User: The target is fatty acid binding protein 7, brain, b, from Characoidei.

Target sequence: MDALCGSWKMVKSENVDDYLKALGHDDELRQIGNIVKPMITISQDGDTVVVKTETSVKSSESSFILGQELDHTTIDNRNCKSVVYVDEGQLVHVQKWDGNVTTITREVKDGQMIVTLTFEDAVAVCAYDRV

Starting binder: QNYFFVALITNGGNFDKSFYFPVVAFQLLIRKLGLDSEEIYEEAEEALKEGLSLDEMKEKLEELVEKYVDEEEAEEKLEEFERIFEKIKKIFER

Expert: All structures and binding effects here are predicted by computation rather than measured.

User: In the first trial, is binding preserved with the binder swaps N2V, N11R and G13H?

Expert: No, predicted binding falls sharply. Originally, N11 in helix 1 hydrogen-bonds to target T53 and S62, while loop residues N2 and G13 bond to target L29 and S62, respectively. The variant cannot be placed reliably. Arginine and histidine may crowd target S62, but no single swap can be blamed. The starting design remains the baseline.

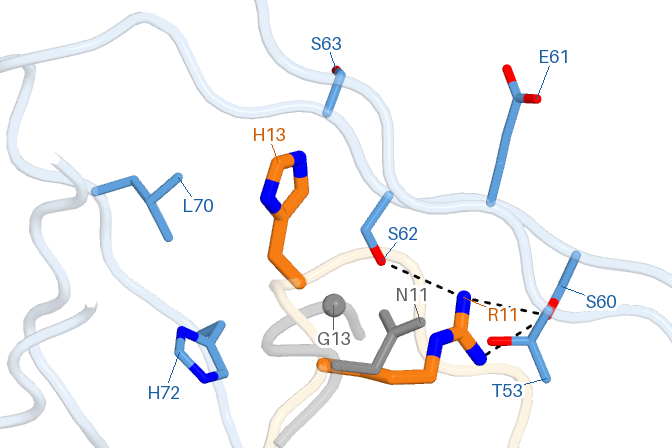
Binder swaps N11R and G13H near target T53 and S62, with old side chains gray, new ones orange and target residues blue. Throughout, dashed lines are the polar contacts of just the one model drawn; the text follows the consensus of the predictions, so the two can differ.

User: How would you classify T10L: enhancing, neutral or detrimental?

Expert: Strongly detrimental, by prediction. T10 in helix 1 rests against target I104 and L117, and its backbone hydrogen-bonds to target R106. Leucine's contacts are uncertain. Although these neighbours are partly hydrophobic, they may leave too little room for it.

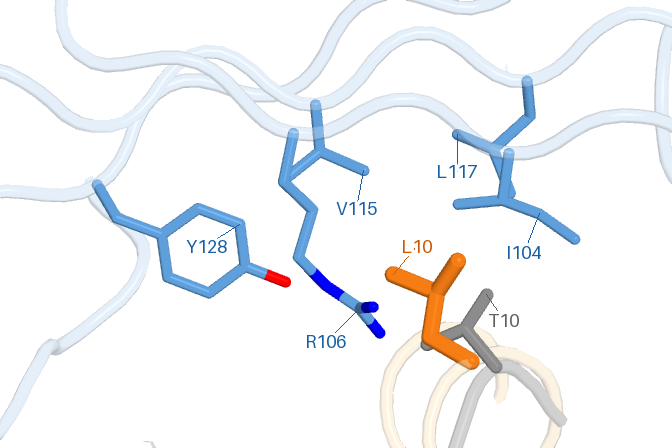
Binder swap T10L near target I104, R106 and L117.

User: What happens to binding with K49L?

Expert: It is predicted to go down. K49 in helix 3 lies against target S56 and V57. No dependable arrangement emerges for leucine, but lysine's flexible chain and charged tip may suit this partly polar loop better.

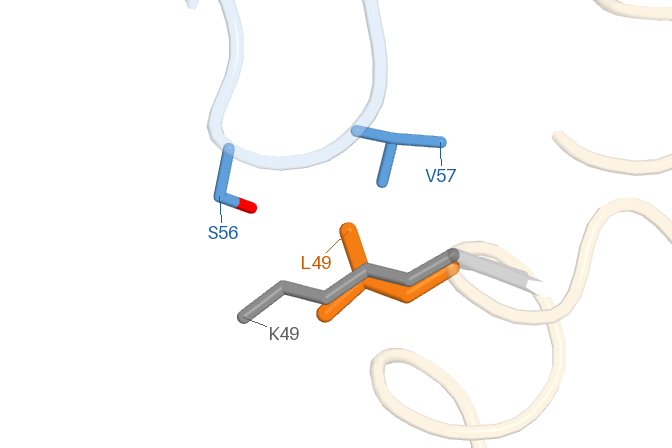
Binder swap K49L beside target S56 and V57.

User: I'm deciding whether to order A7G. Does it bind better or worse than the baseline?

Expert: Worse; modelled binding drops. A7 in helix 1 touches target P38. The variant's fit is unclear, but glycine removes the contacting methyl group and may loosen the helix.

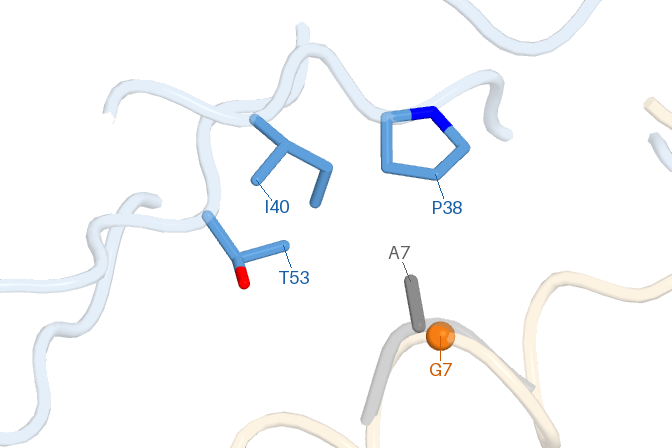
Binder swap A7G near target P38, I40 and T53.

User: Is binding preserved with K49F?

Expert: No, it is predicted to be greatly reduced. Nothing reliable shows what replaces lysine's contacts with target S56 and V57. Together with leucine, this suggests that hydrophobic replacements suit the site poorly, especially a bulky ring.

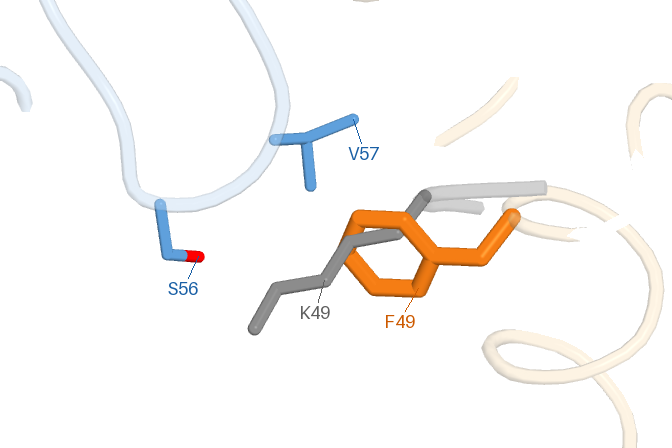
Binder swap K49F beside target S56 and V57.

User: Is L28I enhancing, neutral or detrimental?

Expert: Detrimental to computed affinity. Binder L28 in helix 2 nestles against target E28, Q31 and I32. Isoleucine's placement is unresolved, though branching closer to the backbone may fit this surface or the helix less well.

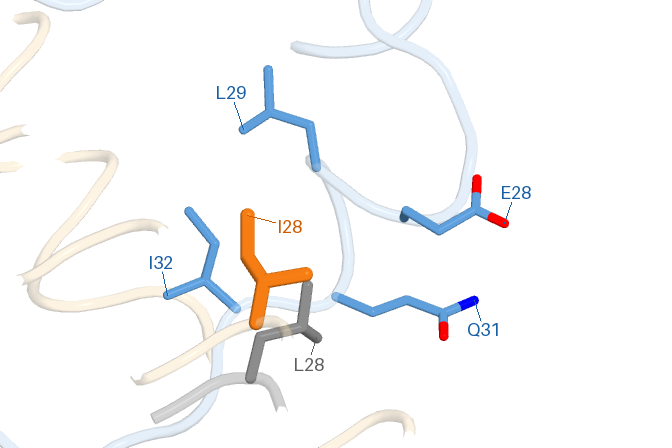
Binder swap L28I near target E28, Q31 and I32.

User: What happens when N11L, K17E and E45L come together?

Expert: Expected binding drops steeply. Binder N11 hydrogen-bonds to target T53 and S62, K17 in helix 2 to target N77, and E45 in helix 3 to target S56. Leucine side chains cannot make such bonds, and K17E reverses a charge. Lost polar pairing is plausible, but the new complex is uncertain and the effects are inseparable.

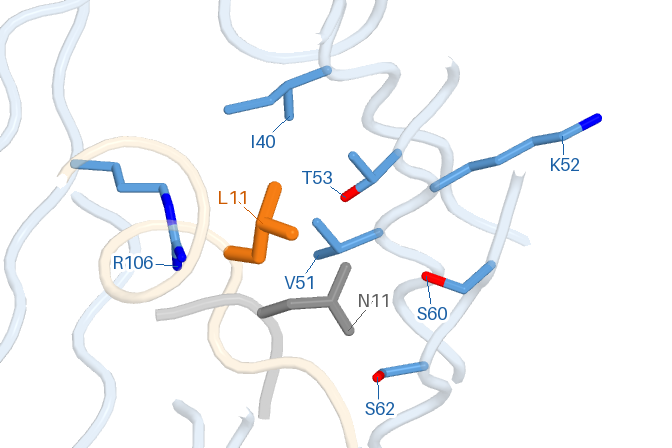
Binder swap N11L near target T53, S62 and R106.

User: If I order F5L with F15Y and Y20F, should I expect better or worse binding?

Expert: Worse, according to the prediction. F5 in helix 1 sits among target L20, L29, I32 and I75. Loop residue F15 and helix 2's Y20 both touch target S60 and I75, with Y20 hydrogen-bonding to that serine. The swaps shrink a hydrophobic group, add one hydroxyl and remove another. Without a trustworthy structure, any could be responsible.

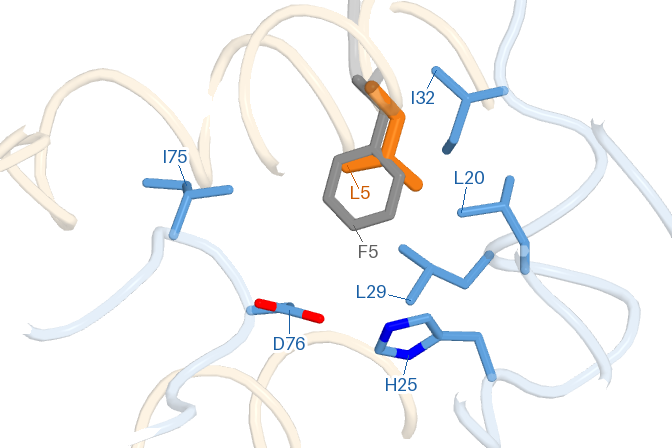
Binder swap F5L among target L20, L29, I32 and I75.

User: Is binding preserved with G13N, F15W and R31Q?

Expert: No, it is computed to weaken. The backbone of binder G13 bonds to target S62, F15 meets target S60 and I75, and R31 in helix 2 only grazes the target near Q31. Enlarging both loop residues may cause crowding, though their new contacts are unknown.

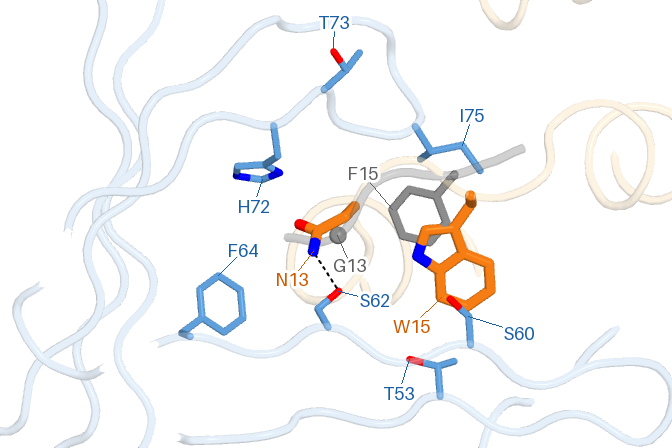
Binder swaps G13N and F15W near target S60, S62 and I75.

User: How would you classify G12L?

Expert: Neutral for predicted affinity. This loop position trades a backbone hydrogen bond with target H72 for one with target S62, and leucine reaches target F64, V84 and H93. The added packing may be offset by lost glycine flexibility. The swap is not kept.

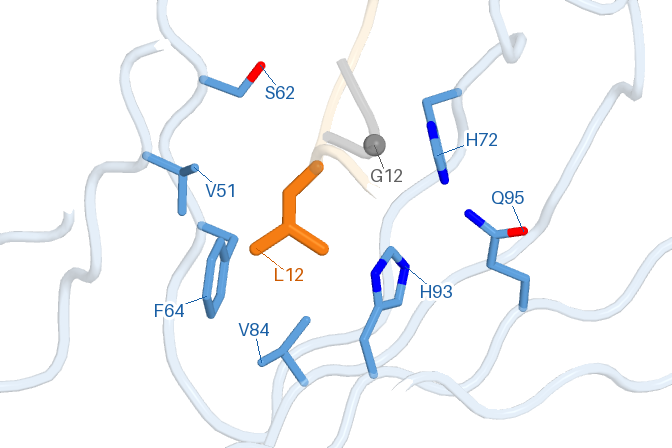
Binder swap G12L near target S62, F64, V84 and H93.

User: What happens with N14G, L28F and F81L?

Expert: Binding is expected to decline. Loop residue N14 touches target H72 and bonds to the backbone of target T73, using a side chain that glycine lacks. Binder L28 contacts the target around Q31, while F81 in helix 5 has no consistent partner. The variant's position is uncertain, and the cause is not isolated.

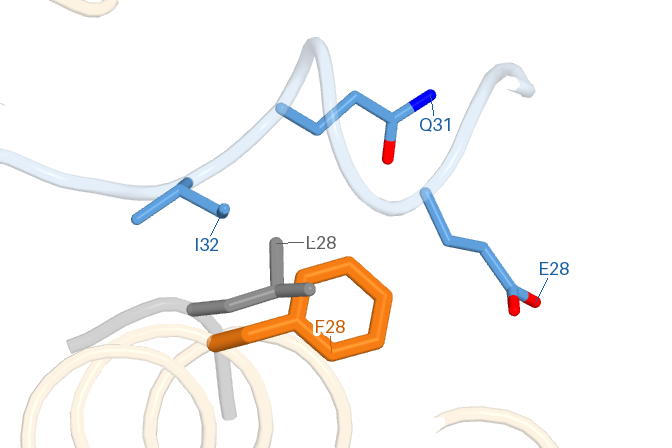
Binder swap L28F near target E28, Q31 and I32.

User: I'm considering F15W alone. Better or worse than the baseline?

Expert: Worse; predicted binding falls. Phenylalanine fits against target S60 and I75, whereas the tryptophan variant has no clear docking arrangement. The site may prefer phenylalanine's particular size and shape.

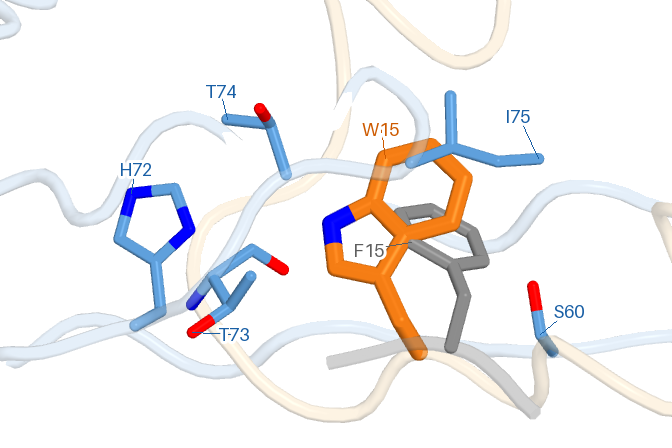
Binder swap F15W near target S60, H72 and I75.

User: Does binding hold up with T10L, F19L and K87R?

Expert: No, the predicted loss is large. Binder T10 contacts target I104 and L117, F19 in helix 2 covers target V57 and K58, and K87 in helix 5 forms salt bridges with target D26 and E28. The new contacts cannot be assigned. T10L was very damaging alone and could suffice, leaving the other swaps unjudged.

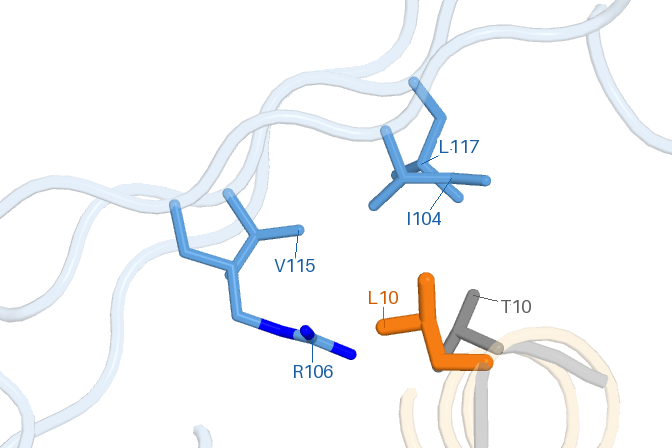
Binder swap T10L near target I104, V115 and L117.

User: Is S53T enhancing, neutral or detrimental?

Expert: Enhancing, in the prediction. Neither serine nor threonine at this loop position steadily touches the target, and binder K32 loses its hydrogen bond to target Q31. The contacts do not explain the gain. S53T joins the baseline.

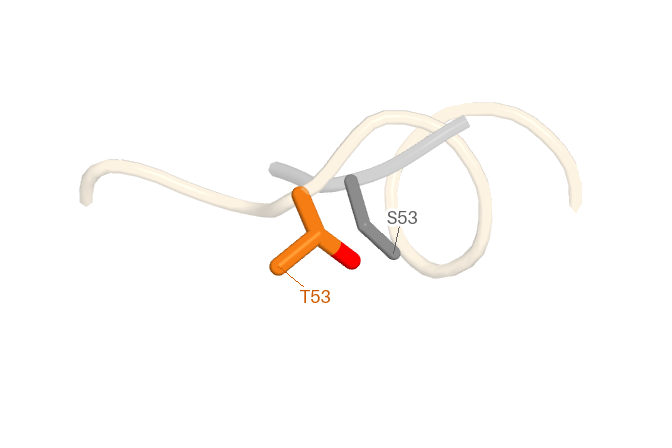
Binder swap S53T, with no target residue close enough to draw.

User: What happens on adding V24M, L28F and I91R?

Expert: Predicted binding rises greatly. In helix 2, M24 keeps valine's contact with target I32 and also reaches target I75. F28 retains target E28 and Q31, gives up target L29, and makes a backbone hydrogen bond with target I32. In helix 5, R91 still touches target L29 and adds a salt bridge to target D26.

Elsewhere, binder Y3, F4 and F15 gain packing, while A7 leaves target P38 and binder T10 and G12 lose backbone bonds. Longer hydrophobic reach and charge pairing plausibly help, but no swap earns individual credit. All three enter the baseline.

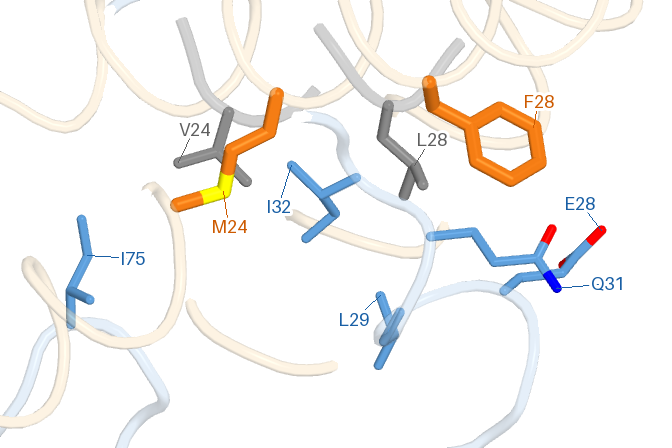
Binder swaps L28F and V24M near target E28, Q31, I32 and I75.

User: Would ordering F15T with K87W and F92M give better or worse binding than this baseline?

Expert: Far worse, as modelled. T15 keeps target I75 but loses phenylalanine's contacts with target T53 and S60. In helix 5, W87 forfeits the salt bridges to target D26 and E28, and M92 loses the ring's packing against target H25, L29 and D76. These losses probably outweigh contacts regained in helix 1, though their shares are unknown. None is kept.

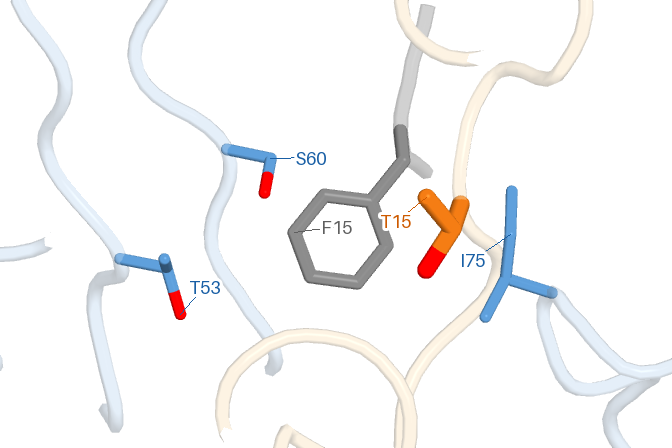
Binder swap F15T near target T53, S60 and I75.

User: Which design is best overall?

Expert: The one carrying V24M, L28F, S53T and I91R. It is predicted to bind far better than the start, with a confidently modelled interface.

Final binder: QNYFFVALITNGGNFDKSFYFPVMAFQFLIRKLGLDSEEIYEEAEEALKEGLTLDEMKEKLEELVEKYVDEEEAEEKLEEFERIFEKIKKRFER

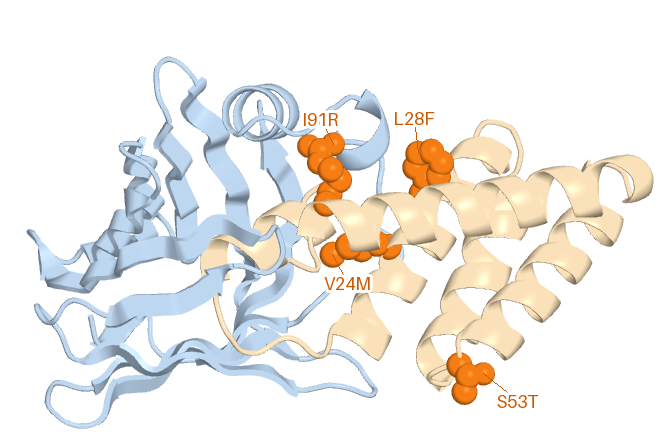
The whole final complex, with the target pale blue, the binder pale orange and side chains that differ from the start as orange spheres.

User: What does this target want from a binder?

Expert: The predictions favor close hydrophobic packing around target I32 and I75, supplied by binder F4, F5, F15, Y20 and M24, with F28 and F92 against neighbouring surfaces. They also favor positive side chains at binder 87 and 91, facing target D26 and E28, and polar N11 near target S62. Much of that rests on contacts or grouped swaps.

Single swaps support small A7 and T10 in helix 1, phenylalanine at 15, lysine at 49 and, for unclear reasons, threonine at binder 53. The predictions favor avoiding glycine at 7, leucine at 10, tryptophan at 15, isoleucine at 28 and hydrophobic replacements at 49.